A leucine on a helix of ribosome-binding factor A from Cardinium lies amid the side chains of the nanobody studied here. Every structure and outcome below reflects a computer model's estimate of the interface, and none was measured at the bench.

Target sequence: MVQATHAIKIKQMAKLVQRELGILFLIETARLFGGAVISVTTVDLSSDLSLAKVYLSFSLNEEQATLLQKIDGHKSTMRRLLGKRVAGKMHKIPNLKFIIDRSVMQGARVTALIDQLEAD

Starting nanobody: EVQLVESGGGLVQAGGSLRLSCAASGSNFSESVNRWYRQAPGKQRELVASIVPDGSTFYVDSVKGRFTISRDNAENTLYLQMNSLKPEDTAVYYCWDVDVVLSLKQYWGQGTQVTVSS

Structure prediction before any mutation:
Amino acid sequence: MVQATHAIKIKQMAKLVQRELGILFLIETARLFGGAVISVTTVDLSSDLSLAKVYLSFSLNEEQATLLQKIDGHKSTMRRLLGKRVAGKMHKIPNLKFIIDRSVMQGARVTALIDQLEAD
Amino acid sequence: EVQLVESGGGLVQAGGSLRLSCAASGSNFSESVNRWYRQAPGKQRELVASIVPDGSTFYVDSVKGRFTISRDNAENTLYLQMNSLKPEDTAVYYCWDVDVVLSLKQYWGQGTQVTVSS
Repeated sequence: MVQATHAIKIKQMAKLVQRELGILFLIETARLFGGAVISVTTVDLSSDLSLAKVYLSFSLNEEQATLLQKIDGHKSTMRRLLGKRVAGKMHKIPNLKFIIDRSVMQGARVTALIDQLEAD
Repeated sequence: EVQLVESGGGLVQAGGSLRLSCAASGSNFSESVNRWYRQAPGKQRELVASIVPDGSTFYVDSVKGRFTISRDNAENTLYLQMNSLKPEDTAVYYCWDVDVVLSLKQYWGQGTQVTVSS
């Protein structure tokens, strides 16, 4: 069990990573990823700082899997840019794993299904 | 609270030019990413151009060399100079703003109509 102080620091660093990646996506998306709007909804940071699971929500795009694949192709660039932004605030820059946030998609899909049933 | 107001749209012949403006209140464009999007009838809203805090710009291929995004940070005004207009540029054009220092909230203008006649 991680001490409460360690758990608090991991949560604080996860929020820092979430904010800084959110900014990076806003700055870089037009050039690297097209016109989509990419939001970082949650970051799950491992306790040894080796891995950040980065949950993403997309809007203004038609192909989420294709966009995710493009983002994955730039993960080294995104990690390097993250490192520059958090230099001096984190002793280790995590590897990044990008994941589509299914909870946002789940909500939209359920709403669409409800609308379809009510149209009958 | 950020408000964005576009102006400068209208009807123009193919080959003509228009300059769109987007005046902002409540935002600091020097700390923002700003974009122009457009939406043609029956199509999804699409990116046209982007400018980031350091002044770097990006354009989609269909407008490169014809459109220029710029901004005046002292007046909090974003511009789109559109030259060599084509009927395919007919759309409602939207200003977009995100302050990347403080809030990361997105704000949209109401849009301005651009119609290019052949």

Numbering runs sequentially along each chain, without an antibody scheme. That leucine is the target's Leu26, in a helical stretch with Arg19, Ile23, Ile27, Ala30 and Arg31. Nearby on the target are loop residues Gly35, Ala36, Leu60 and Glu62, and strand residue Val37. All substitutions are in the nanobody, and each variant is made from and compared with the running best, initially the starting design.

## Variant 1: position 50

Q: Ser50 in CDR2 only grazes the target's Ala30. What does p.Ser50Arg do?

A: It comes out far behind in the prediction and is dropped. The model finds no reliable placement for the nanobody. Probably a long, charged side chain cannot fit where serine sits.

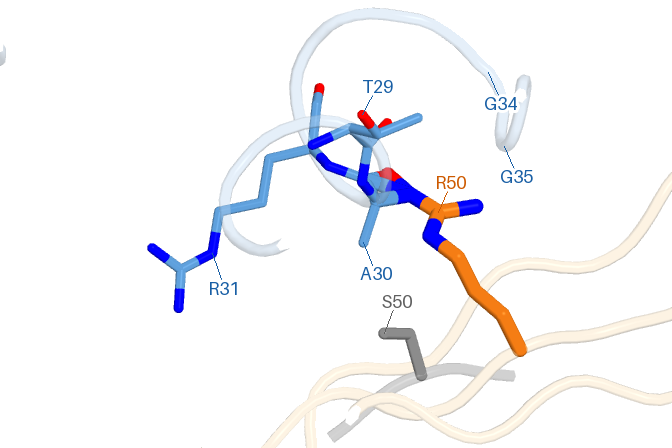
Close-up of p.Ser50Arg, with the old side chain gray, the new one orange, and target residues including Ala30, Arg31 and Gly35 blue. Throughout, dashed lines are the polar contacts of just the one model drawn; some don't hold up in repeat predictions, and the text doesn't count them.

## Variant 2: position 35

Q: Arg35 in CDR1 hydrogen-bonds to the backbone of the target's Leu26. How does p.Arg35Phe fare?

A: It underperforms badly in silico, and the starting design stays. The docking becomes uncertain. Phenylalanine's ring cannot donate a hydrogen bond, so the likely cost is the lost link to the target's main chain.

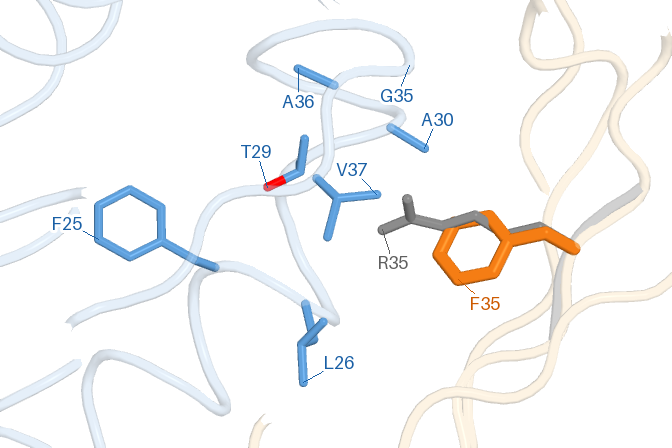
The p.Arg35Phe variant laid onto the earlier design's pose, near target residues Leu26, Thr29 and Ala36.

## Variant 3: position 100

Q: Val100 in CDR3 rests against the target's Ile23 and Leu26. What follows from p.Val100Phe?

A: The prediction is essentially level, so valine stays. Phe100 keeps those contacts, and its backbone hydrogen-bonds to the target's Arg19. The nanobody's Leu104 also reaches the target's Gly22 and Leu26, and its Gln106 bonds to the target's Ser39. This hydrophobic spot seems to have room for a ring, though the added contacts bring no clear gain.

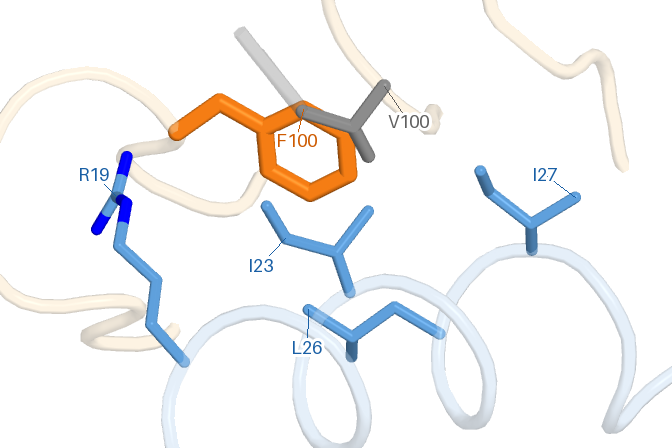
Close-up of p.Val100Phe with target residues Arg19, Ile23, Leu26 and Ile27.

## Variant 4: position 106

Q: Gln106 in CDR3 brushes the target's Val37. Where does p.Gln106Val land?

A: It lands behind in the prediction and is set aside. Valine makes the same faint contact, so the contacts do not explain the decline.

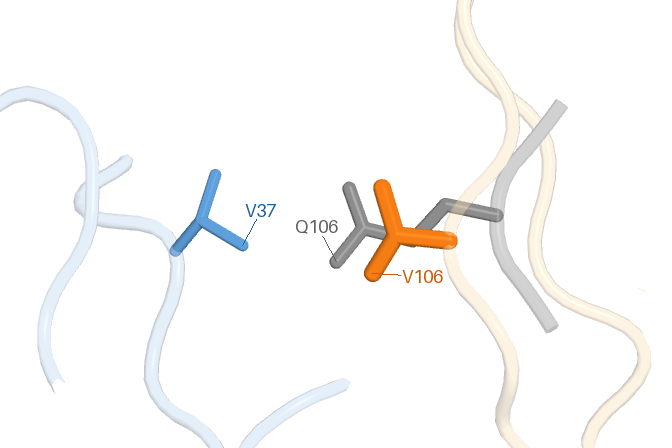
Close-up of p.Gln106Val with the target's Val37.

## Variant 5: position 58

Q: Phe58 in CDR2 lies against the target's Ala30 and Arg31. What is the effect of p.Phe58His?

A: This variant outperforms the starting design in silico and becomes the running best. His58 keeps both contacts and adds a hydrogen bond to the backbone of Ala30. Histidine probably suits this helix end because it offers a flat ring for packing along with a nitrogen that can donate to an exposed carbonyl.

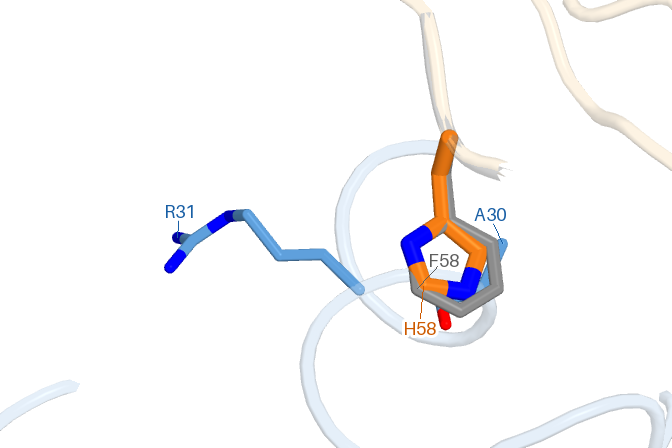
Close-up of p.Phe58His with target residues Ala30 and Arg31, the old binder laid onto the new pose.

## Variant 6: positions 96 and 104

Q: In CDR3, Trp96 now contacts the target's Leu26 and Val37, while Leu104 meets the target's Ile23. How does p.Trp96Tyr/p.Leu104Tyr compare?

A: The pair falls far behind in the prediction, and neither substitution is kept. Tyr96 only skims Leu26 and Val37, Tyr104 still meets Ile23, and the nanobody's Val101 loses its backbone hydrogen bond to the target's Arg19. The smaller ring at 96 may underfill its space, but either substitution could be responsible.

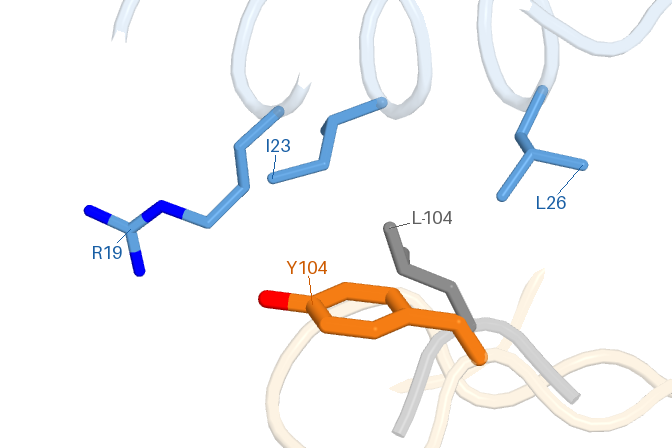
Close-up of p.Leu104Tyr with target residues Arg19, Ile23 and Leu26.

## Variant 7: position 35

Q: Arg35 donates its hydrogen bond to the main chain of the target's Leu26. What happens with p.Arg35Pro?

A: The variant underperforms by a wide margin in silico, so arginine remains. No trustworthy complex emerges. Like phenylalanine, proline cannot supply that bond, and it may also distort the nanobody's own strand.

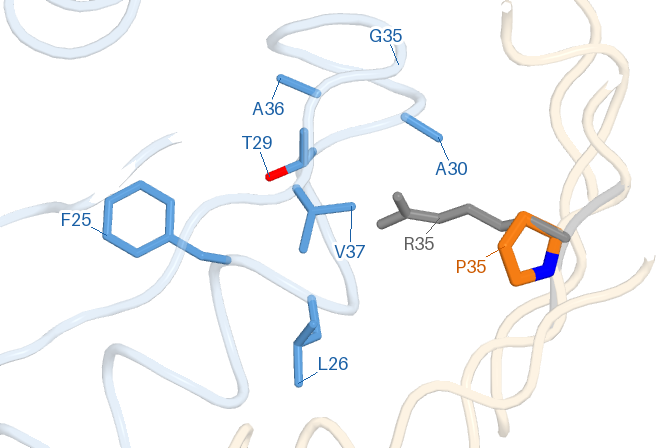
The p.Arg35Pro variant laid onto the earlier design's pose, near target residues Leu26, Thr29 and Ala36.

## Variant 8: position 53

Q: Pro53 in CDR2 makes glancing contact with the target's Ile27. What comes of p.Pro53Val?

A: It comes out behind in the prediction and is discarded. Val53 has no consistent contact with the target. Since so little contact is lost, proline's contribution may lie in holding the loop's shape.

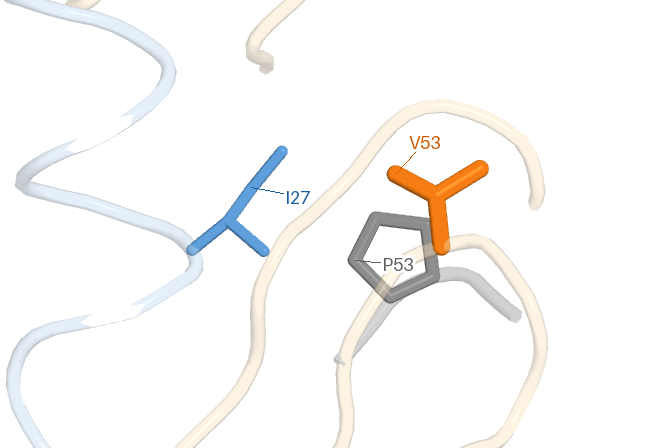
Close-up of p.Pro53Val with the target's Ile27.

## Variant 9: position 96

Q: Trp96 spans the target's Leu26 and Val37. How does p.Trp96Ala perform?

A: In silico it underperforms severely, and tryptophan is retained. The model cannot settle on a binding arrangement. A methyl group presumably leaves a gap where the broad indole ring bridged the target's helix and strand.

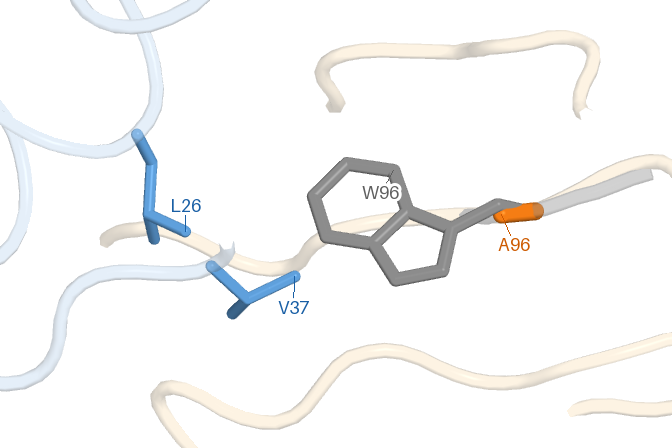
The p.Trp96Ala variant laid onto the earlier design's pose, with target residues Leu26 and Val37.

## Variant 10: position 33

Q: Val33 in CDR1 nestles against the target's Leu26 and Ile27. What does p.Val33Tyr bring?

A: The variant comes out behind in the prediction, leaving the running best unchanged. Tyr33 touches the same residues, but contacts shift around it. The nanobody gains hydrogen bonds from Arg35 to the target's Thr29 and from Val100's backbone to Arg19, and its Gln106 settles against Val37. Meanwhile its Gln44, Val52 and Val100 lose contact with the target's Glu62, Ile27 and Leu26, respectively. The ring seems to be accommodated at its neighbours' expense.

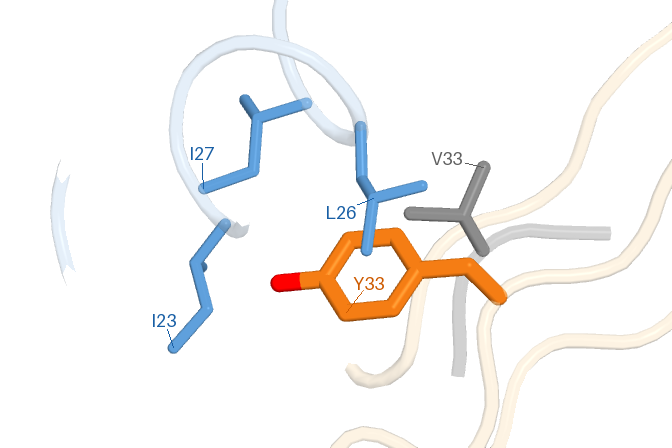
Close-up of p.Val33Tyr with target residues Ile23, Leu26 and Ile27.

## Variant 11: position 98

Q: Val98 in CDR3 presses against the target's Leu26. How does p.Val98Ile compare with the running best?

A: It underperforms heavily in silico and is not kept. Ile98 still touches Leu26, so the contacts offer no explanation. One possibility is that the space is too tight for an extra carbon.

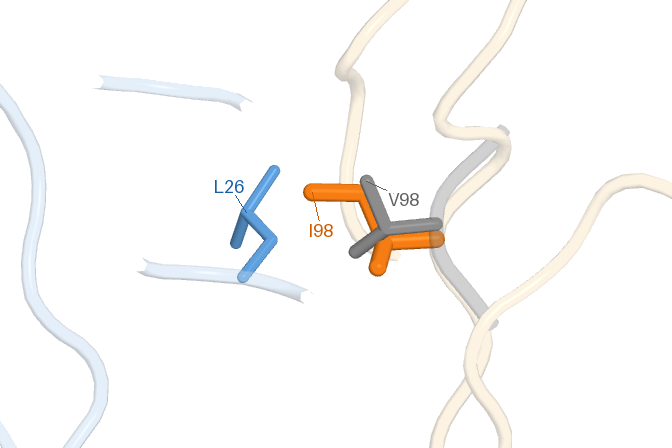
Close-up of p.Val98Ile with the target's Leu26.

## Variant 12: position 101

Q: Val101 in CDR3 hydrogen-bonds through its backbone to the target's Arg19. What results from p.Val101Gly?

A: Glycine comes out ahead in the prediction and joins His58 in the running best. Gly101 only brushes Arg19, but the nanobody's Arg35 adds a hydrogen bond to the backbone of the target's Ala36, and its Leu104 gains contact with the target's Gly22 and Leu26. Removing a branched side chain may let the loop settle more closely against the helix.

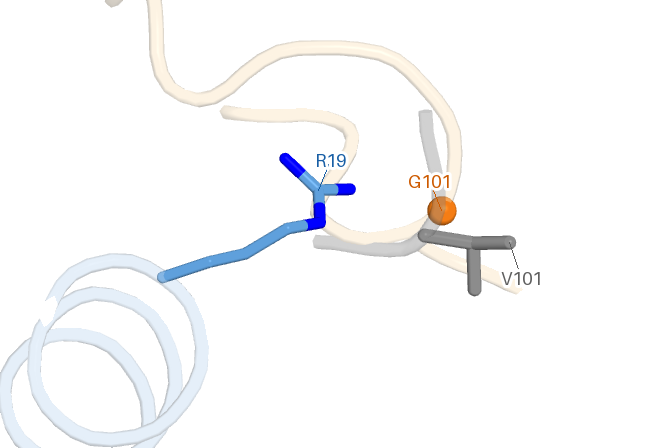
Close-up of p.Val101Gly with the target's Arg19.

## Variant 13: positions 100 and 105

Q: Val100 contacts the target's Ile23 and Leu26, and its backbone now bonds to Arg19. Lys105, also in CDR3, makes no regular contact with the target. What does p.Val100Leu/p.Lys105Glu do?

A: Together they outperform the running best in silico, and both are carried forward. Leu100 keeps valine's contacts and extends to the target's Ile27, while Glu105 stays clear of the target. In the framework, Gln44 gains a hydrogen bond to the target's Glu62. Leucine's reach may cover the hydrophobic helix face better, and the charge reversal may suit a target rich in basic residues, but neither substitution is tested alone.

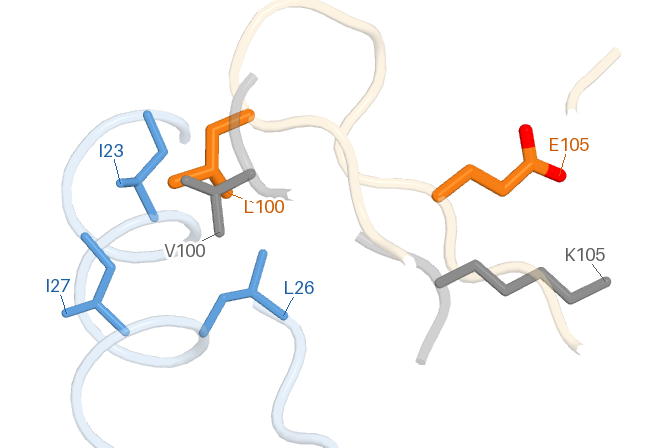
Close-up of p.Val100Leu/p.Lys105Glu with target residues Ile23, Leu26 and Ile27.

## Variant 14: position 33

Q: Val33 still sits against the target's Leu26 and Ile27. How does p.Val33Ile turn out?

A: The prediction puts it far behind, so valine stays. Ile33 keeps both contacts, but the nanobody's Arg35 loses its bond to the target's Ala36, and its Leu100 comes away from Leu26. As with tyrosine, added bulk appears to disturb the neighbours, although size alone cannot explain why the smaller addition costs more.

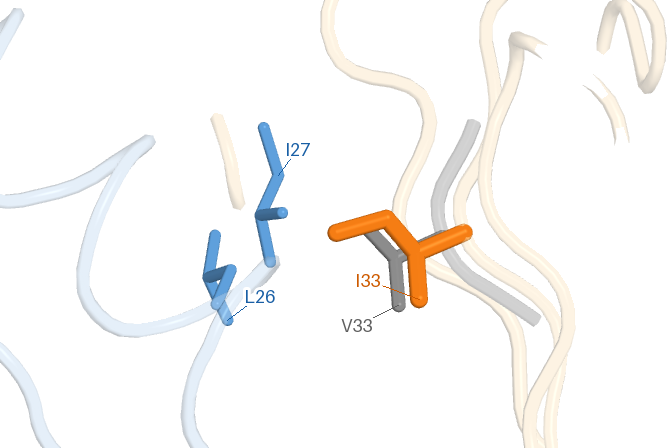
Close-up of p.Val33Ile with target residues Leu26 and Ile27.

## Variant 15: positions 50 and 96

Q: Ser50 lightly touches the target's Ala30, and Trp96 covers Leu26 and Val37. What is the outcome of p.Ser50Phe/p.Trp96Tyr?

A: This pair greatly underperforms in silico and is dropped. Phe50 leans on Ala30, and the framework's Tyr37 gains contact with the target's Val37. However, Tyr96 holds only Val37, the nanobody's Val33 loses Leu26 and Ile27, and its Arg35 no longer bonds to Ala36. Crowding at 50 and underfilling at 96 would each fit earlier variants, but their effects cannot be separated here.

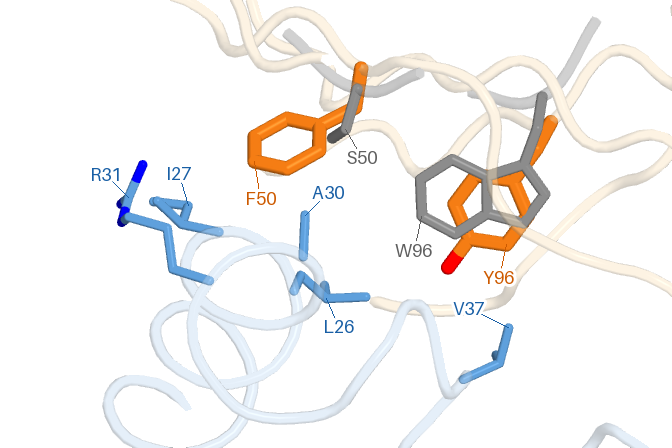
Close-up of p.Ser50Phe/p.Trp96Tyr with target residues Leu26, Ile27, Ala30, Arg31 and Val37.

## Variant 16: position 101

Q: Gly101 just skims the target's Arg19. Where does p.Gly101Ser leave the design?

A: The two are about even in the prediction, and glycine is kept. Ser101 touches Arg19 just as lightly. This suggests that a small residue is enough, without any need for glycine's unusual flexibility.

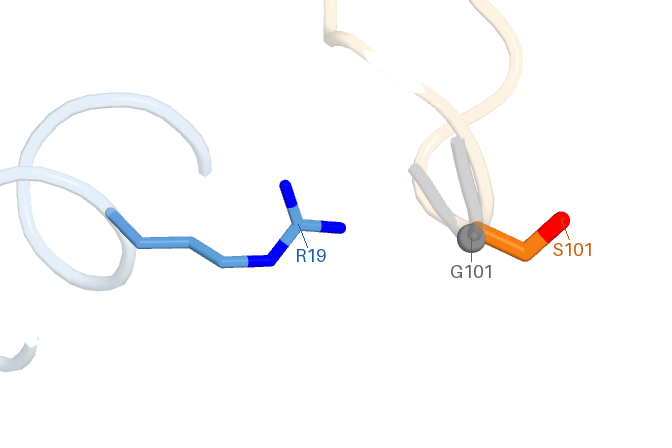
Close-up of p.Gly101Ser with the target's Arg19.

## Variant 17: positions 33 and 101

Q: Val33 contacts the target's Leu26 and Ile27, and Gly101 grazes Arg19. How does p.Val33Thr/p.Gly101Leu fare?

A: It comes out far behind in the prediction, and neither substitution is adopted. Thr33 trades hydrophobic packing for a hydrogen bond to the backbone of Leu26, and Leu101 bonds through its own backbone to Arg19. The nanobody's Gln44 loses its bond to the target's Glu62, and its Leu100 loses Ile23. Polarity at 33, bulk at 101, or both may be responsible.

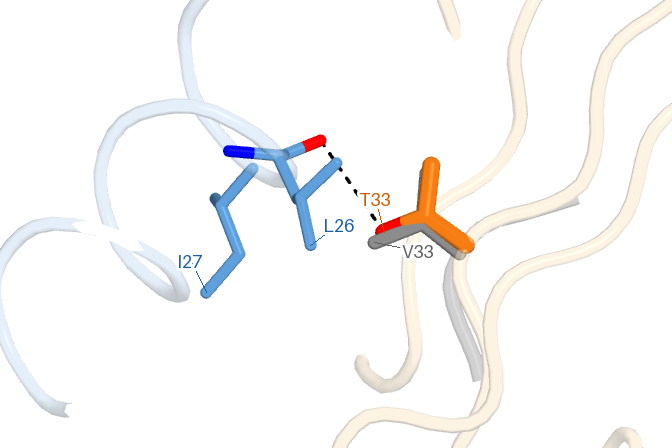
Close-up of p.Val33Thr with target residues Leu26 and Ile27.

## The resulting design

The overall best is variant 13, carrying p.Phe58His/p.Val100Leu/p.Val101Gly/p.Lys105Glu. It far outperforms the starting design in silico, and its interface is modelled with confidence.

Final nanobody: EVQLVESGGGLVQAGGSLRLSCAASGSNFSESVNRWYRQAPGKQRELVASIVPDGSTHYVDSVKGRFTISRDNAENTLYLQMNSLKPEDTAVYYCWDVDLGLSLEQYWGQGTQVTVSS

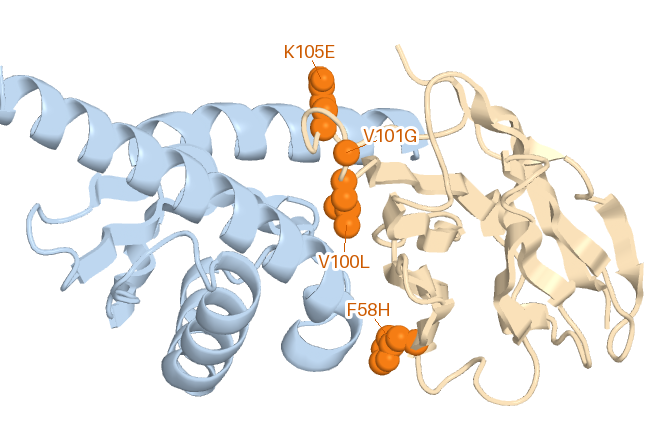
The whole final complex, with the target pale blue, the nanobody pale orange, and side chains that differ from the start as orange spheres.

## What this target wants

The predictions favor a close hydrophobic fit around the target's Leu26 and the adjoining Ile23 and Ile27. On the nanobody, that means valines at 33 and 98, a broad tryptophan at 96 reaching across to the target's Val37, and leucines at 100 and 104. Position 100 tolerates different hydrophobic sizes, and its leucine is favored in combination with Glu105.

They also favor hydrogen-bond donors facing the target's backbone: Arg35 for Leu26 and Ala36, and His58 for Ala30. A small residue at 101, glycine or serine, suits the loop, whose backbone at 100 and 102 bonds to the target's Arg19. Framework residues complete the modelled interface, with Tyr37 and Leu47 at the target's Gly35, Tyr37 and Trp108 at Leu60, and Gln44 at Glu62.

The predictions argue against enlarging the nanobody's Val33 or Val98, shrinking Trp96, putting bulk at 50, removing the donor at 35, or replacing Pro53 or Gln106 with valine. Added contacts alone are a poor guide here, especially when they come at the cost of the packing around the target's Leu26.